Side-chain changes in a minibinder against an actinomycete helix-turn-helix protein

The target is a helix-turn-helix domain protein from Actinomycetes. Its site combines a helical surface, partly hydrophobic and partly basic, with an N-terminal loop and arginines from a nearby strand and loop.

Target sequence: MPLGRWTPLTHPEIDKVVLDDVLQALADPTRRRIVRMLLEDGDRACGTFGLKVAPSTLSHHFRSLRKAGLIRQEDVGRQRMNTLRLDELEQRFPGLVNRILDAAAE

Starting binder, 67 residues in three helices: PRSFEEEMAEMISEIAVFLGLEPEQYPDEADRTIARLAARGGDPDDYYDEVLATFERLAERIRAAEQ

At the start, the binder's first helix presents Glu7, Glu10 and Glu14 to a basic patch formed by target Arg63, Arg66 and Lys67, while its third helix lies across target Ser56, Ser59 and His60. All structures and effects on binding are computed, not measured.

The first mutant, Phe18Ile, is predicted to bind worse than the start. On the binder's first helix, Phe18 nestles among target Cys46, Pro55, Leu58, Ser59 and Phe62. A smaller, branched isoleucine probably fills this largely hydrophobic pocket less well, though the mutant cannot be placed reliably.

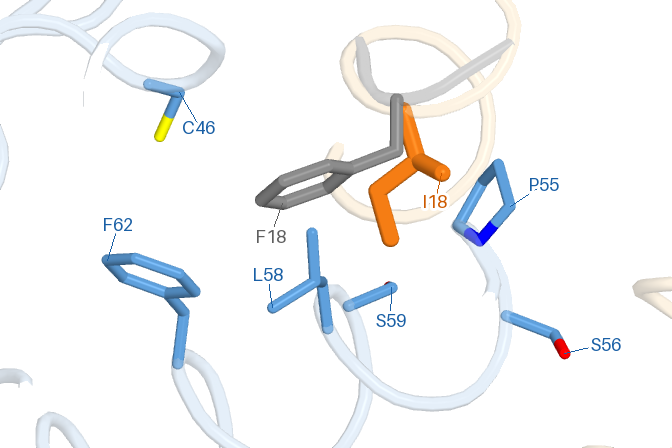
Phe18Ile overlaid on the earlier pose, with the old side chain gray, the new one orange and target residues, including Cys46, Leu58 and Phe62, blue. Each close-up shows one of several predicted models, with close polar atoms joined by dashes; only those that persist from model to model count as bonds in the text.

Glu10Trp, Asp31Tyr and Ile34Gln together also give a poorer predicted binder than the start. Binder Glu10 had salt bridges to target Arg63 and Arg66 and hydrogen bonds to Thr10, whereas the other two positions, on the second helix, only grazed the target's N-terminus. Losing the carboxylate is the likeliest cause, but the new contacts are too uncertain to tell.

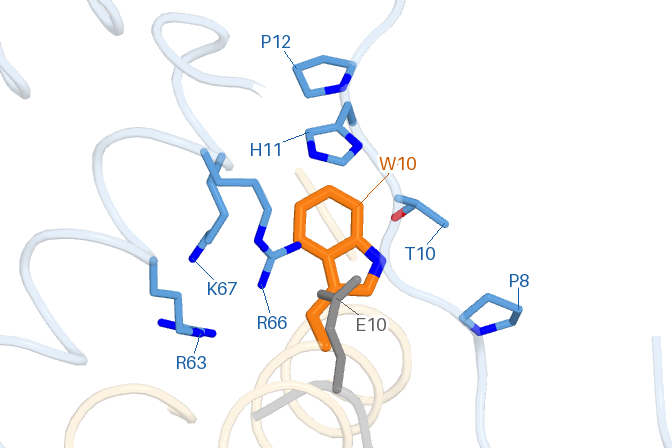
Glu10Trp with target Thr10, Arg63 and Arg66.

Glu14Asp is predicted to bind far better than the start. The shorter acid keeps the salt bridges to target Arg63 and Arg66 and adds one to Arg80. It gives up contact with target Leu9, and binder Glu10 loses its bridge to Arg63. Removing one methylene appears to put the charge where the surrounding arginines can share it. Asp14 is carried forward.

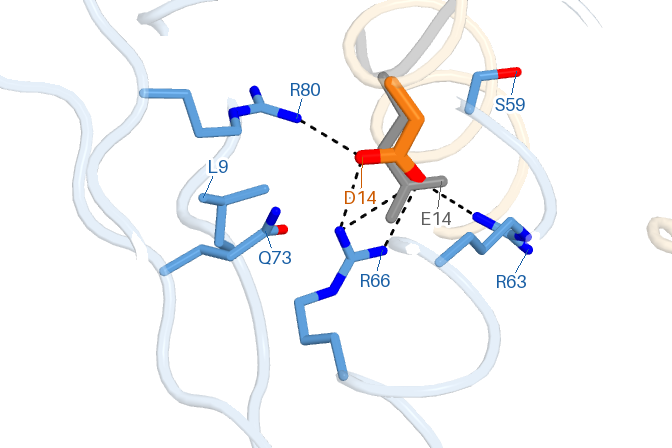
Glu14Asp with target Arg63, Arg66 and Arg80.

Against this new baseline, Glu10Arg with Ile34Met and Asp45Glu is a far poorer predicted binder. Binder Glu10 and Asp45 had paired with target Arg66 and Arg63, respectively, while Ile34 had no lasting contact. No dependable pose emerges, but an arginine facing the basic patch would plausibly be repelled.

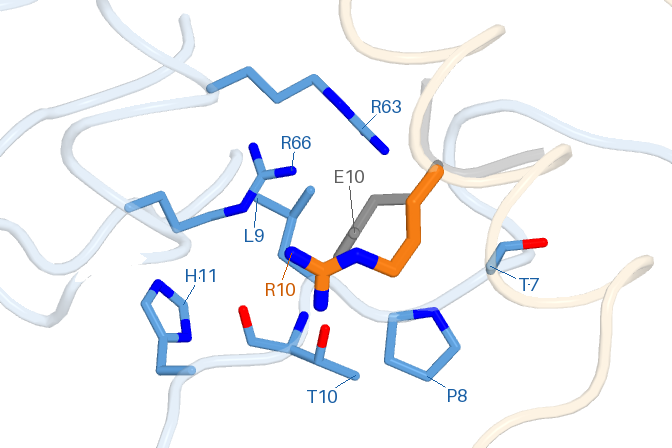
Glu10Arg overlaid on the earlier pose, with target Thr10, Arg63 and Arg66.

The mutant combining Glu10Leu, Asp31Phe and Leu52Tyr is predicted to bind worse than the best design so far. Binder Leu10 touches target Thr7 but cannot make the glutamate's bonds to Thr10 and Arg66. Binder Phe31 only brushes target Trp6, and Tyr52, on the third helix, reaches target Pro55 as well as Ser56. The lost polar bonds probably outweigh any added packing.

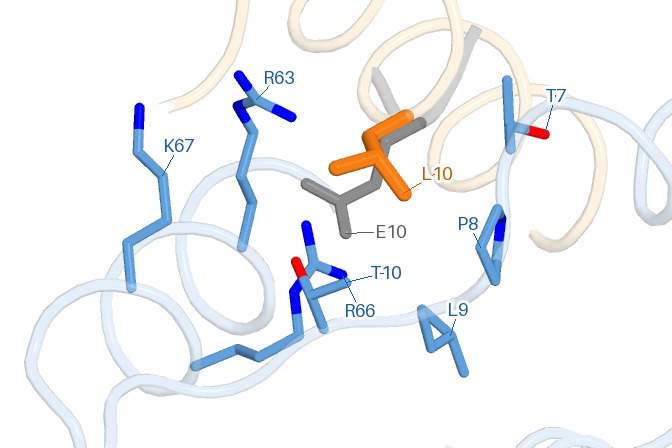
Glu10Leu with target Thr7, Thr10 and Arg66.

Glu6Leu, Pro23Lys and Asp31Ile likewise yield a poorer predicted binder. All three original residues made only glancing contacts. Now binder Ile31 rests against target Leu3, Lys23 skims target Asp75 and Leu6 has no regular partner, while binder Val17 loses touch with target Cys46. These small changes do not clearly explain the result.

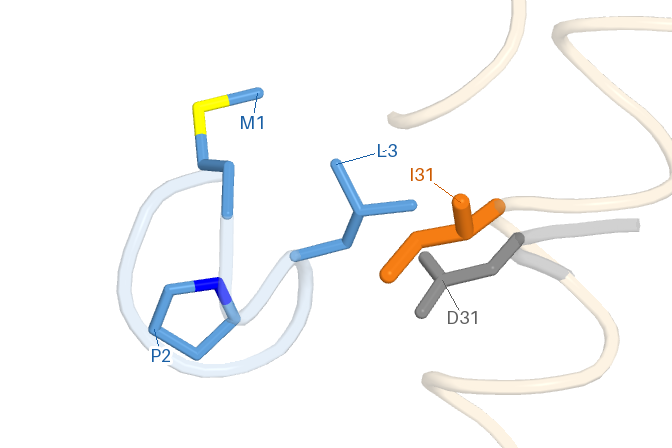
Asp31Ile with target Met1, Pro2 and Leu3.

Glu10Gln alone is predicted to bind worse. The amide retains contact with target Leu9 and a hydrogen bond to Thr10, but loses the bond to that residue's backbone and the bridge to Arg66. A new bridge from binder Asp45 to target Lys67 does not make up for it. Since glutamine is nearly the same size as glutamate, the charge itself seems to matter here.

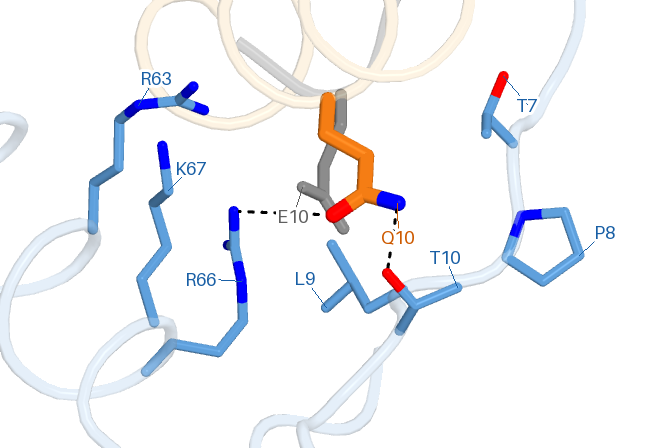
Glu10Gln with target Leu9, Thr10 and Arg66.

Leu52Phe is a better predicted binder than the best design so far. Where leucine met only target Ser56, the ring also covers Pro55, although binder Phe18 gives up its own contact with that proline. Aromatic faces often sit well against proline rings, which may explain the gain. Tyrosine made the same contacts earlier, so its companion substitutions may have hidden a benefit. Phe52 is kept alongside Asp14.

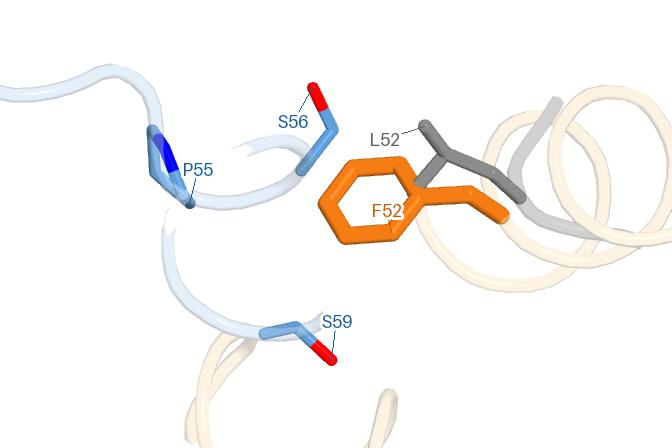
Leu52Phe with target Pro55, Ser56 and Ser59.

With Arg2Tyr, Ser13Gln and Val17Glu added, the design is predicted to bind far worse. Binder position 2 loses its hydrogen bond to target Thr10, and position 13 trades one with target Arg80 for one with the Thr7 backbone. Binder Glu17 bridges to target Arg80 but also approaches the like charge of Asp75. The binder shifts, loosening the hold of its Glu10 on target Thr10. Any of the three could contribute.

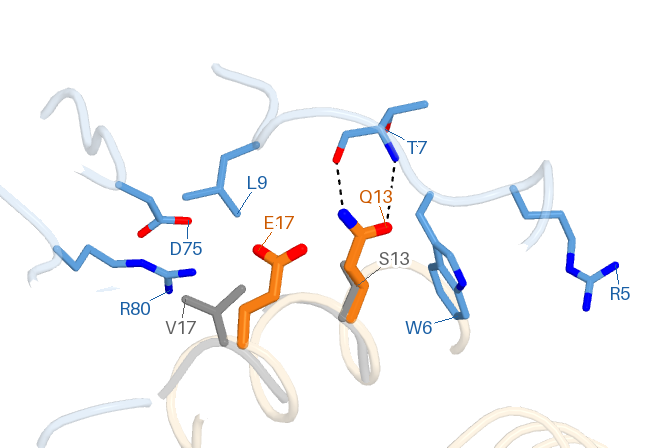
Val17Glu and Ser13Gln with target Thr7, Asp75 and Arg80, the old binder overlaid on the new pose.

Arg2Pro, Glu24Gln and Asp31Glu make a poorer predicted binder. None of the new side chains holds a contact, and of the old ones only Arg2 was firmly engaged, with target Thr10. The binder moves again, its Glu10 gaining bridges to target Arg63 and Lys67 but losing the Thr10 backbone. This repeated pattern suggests that Arg2 helps hold the first helix against the target's loop.

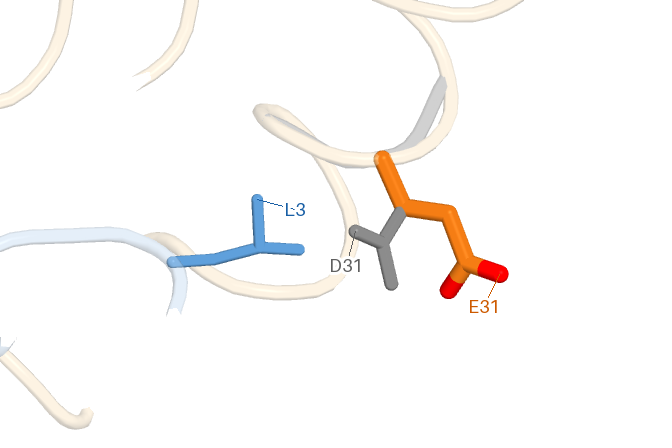
Asp31Glu with target Leu3, the old binder overlaid on the new pose.

The combination of Asp14Asn, Glu22Asp and Glu24Phe is predicted to bind far worse. It neutralizes the binder acid that joined target Arg63, Arg66 and Arg80, and shortens the loop residue that paired with target Arg78. Lost charge at position 14 is the leading suspect, though the substitution is not isolated and the mutant's placement is unreliable.

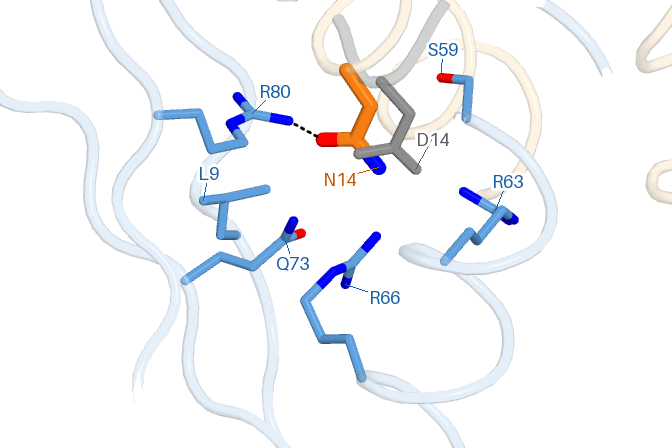
Asp14Asn with target Arg63, Arg66 and Arg80.

Arg2His, Met11Ala and Phe18Ile produce a far poorer predicted binder. The original side chains met target Thr10, Arg63 and the hydrophobic pocket, respectively, and no trustworthy arrangement is found for their replacements. Phe18Ile was already unfavorable alone, and the other two may add to the cost.

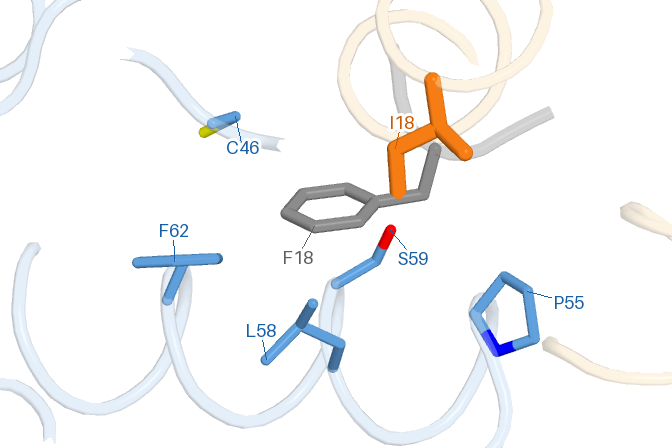
Phe18Ile with target Cys46, Leu58 and Phe62.

Met11Leu, Glu22Pro and Tyr48His together are predicted to bind better than the best design so far. Binder Leu11 still lies against target Arg63, and Pro22 stays against target Arg78 without the former salt bridge. Binder His48 keeps a hydrogen bond to target Ser59 and replaces the tyrosine's bonds to the Ser56 and His60 backbone with one to the His60 side chain. Binder Asp49 also bonds to target His60, and Glu10 and Asp45 gain bridges to target Arg63 and Lys67, respectively, though Asp14 loses a backbone hydrogen bond with Ser59. The smaller ring may let the third helix settle more snugly, but the credit cannot be divided. All three are carried forward.

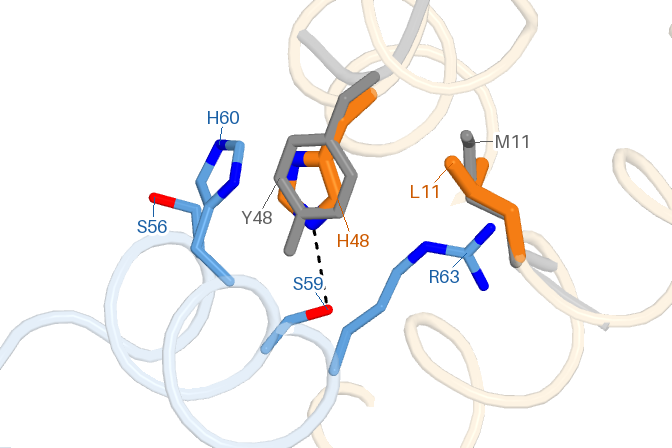
Tyr48His and Met11Leu with target Ser56, Ser59, His60 and Arg63.

Glu7Lys, Ala9Phe and Pro27Leu leave predicted binding about the same and are not kept. Binder position 7 loses its bridges to target Arg63 and Lys67, Phe9 leans on target Arg5 instead of Leu3 and Thr7, and Leu27 finds no steady partner. Binder Glu10 also lets go of Arg63. Either these bridges are dispensable or the new ring offsets their loss.

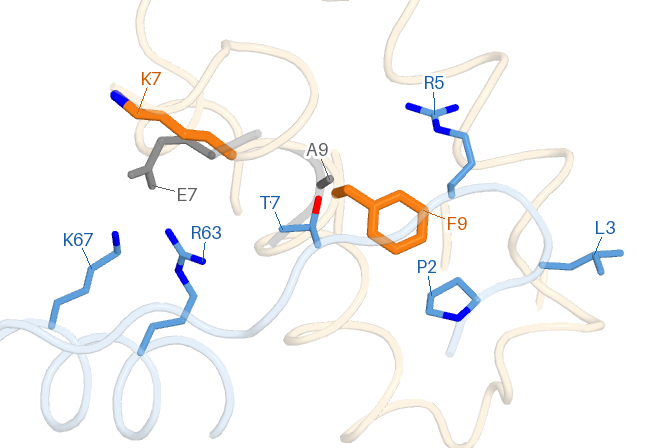
Ala9Phe and Glu7Lys with target Arg5, Arg63 and Lys67.

Ser13Val alone is predicted to bind far worse. The binder's serine hydroxyl formed a hydrogen bond with target Arg80, which valine scarcely contacts. Binder Glu10 and Val17 also lose their packing against target Leu9 and Cys46, respectively, and His48 loses its bond to target His60. A branched, nonpolar group here seems both to remove a useful bond and to disturb how the binder sits.

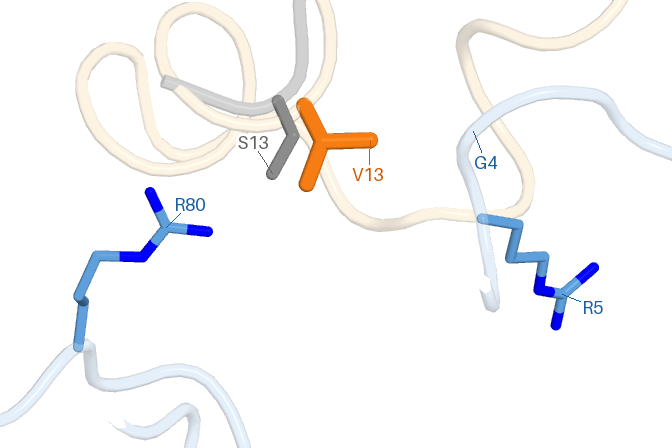
Ser13Val with target Gly4, Arg5 and Arg80.

Val17Gln is a poorer predicted binder than the best design so far. Glutamine stays against target Arg80 and adds a hydrogen bond to the Arg78 backbone, but leaves Cys46, while binder His48 and Asp49 lose their bonds to target His60. A compact nonpolar side chain probably suits this edge of the pocket better than a long polar one.

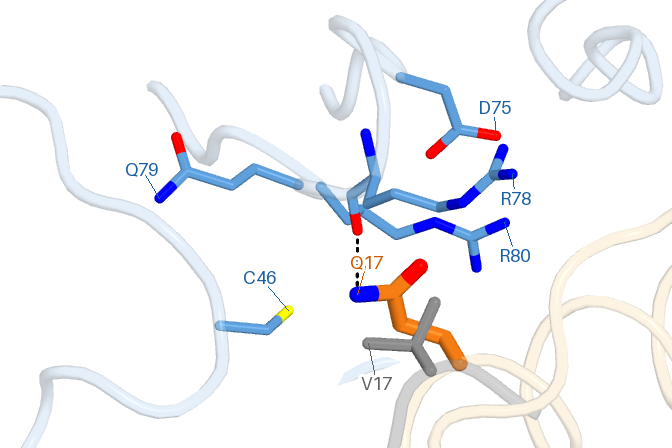
Val17Gln with target Cys46, Arg78 and Arg80.

The best design overall carries Met11Leu, Glu14Asp, Glu22Pro, Tyr48His and Leu52Phe. It is predicted to bind far better than the start, with a confidently modelled interface.

Final sequence: PRSFEEEMAELISDIAVFLGLPPEQYPDEADRTIARLAARGGDPDDYHDEVFATFERLAERIRAAEQ

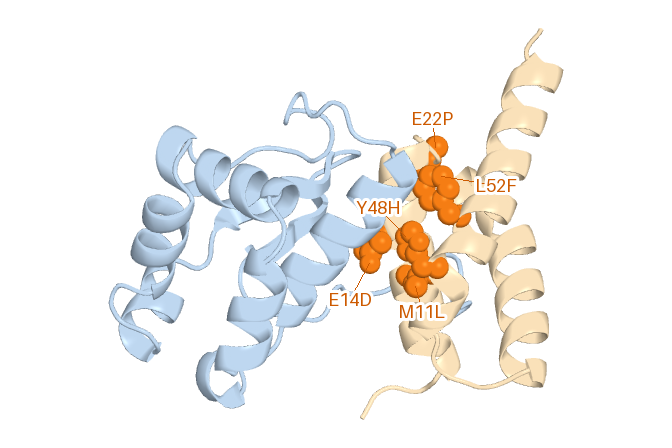
The final complex, with the target pale blue, the binder pale orange and side chains that differ from the start as orange spheres.

The predictions favor a first helix that brings well-placed acids to the target's arginines: aspartate at binder position 14, among Arg63, Arg66 and Arg80, and glutamate at 10, linking target Arg66 to Thr10. They also favor serine at 13 for target Arg80, valine at 17 beside Cys46, and phenylalanine both at 18, in the hydrophobic pocket, and at 52, over target Pro55. Support for binder Arg2, Leu11, Pro22 and His48 comes only from combined substitutions.

The changes to avoid, by the same predictions, are removing the negative charge at binder position 10 and probably at 14, putting a branched nonpolar residue at 13 or a long polar one at 17, and trading the ring at 18 for a smaller aliphatic group. No mutant that alters the binder's second helix is predicted to bind better, although that helix is never varied alone.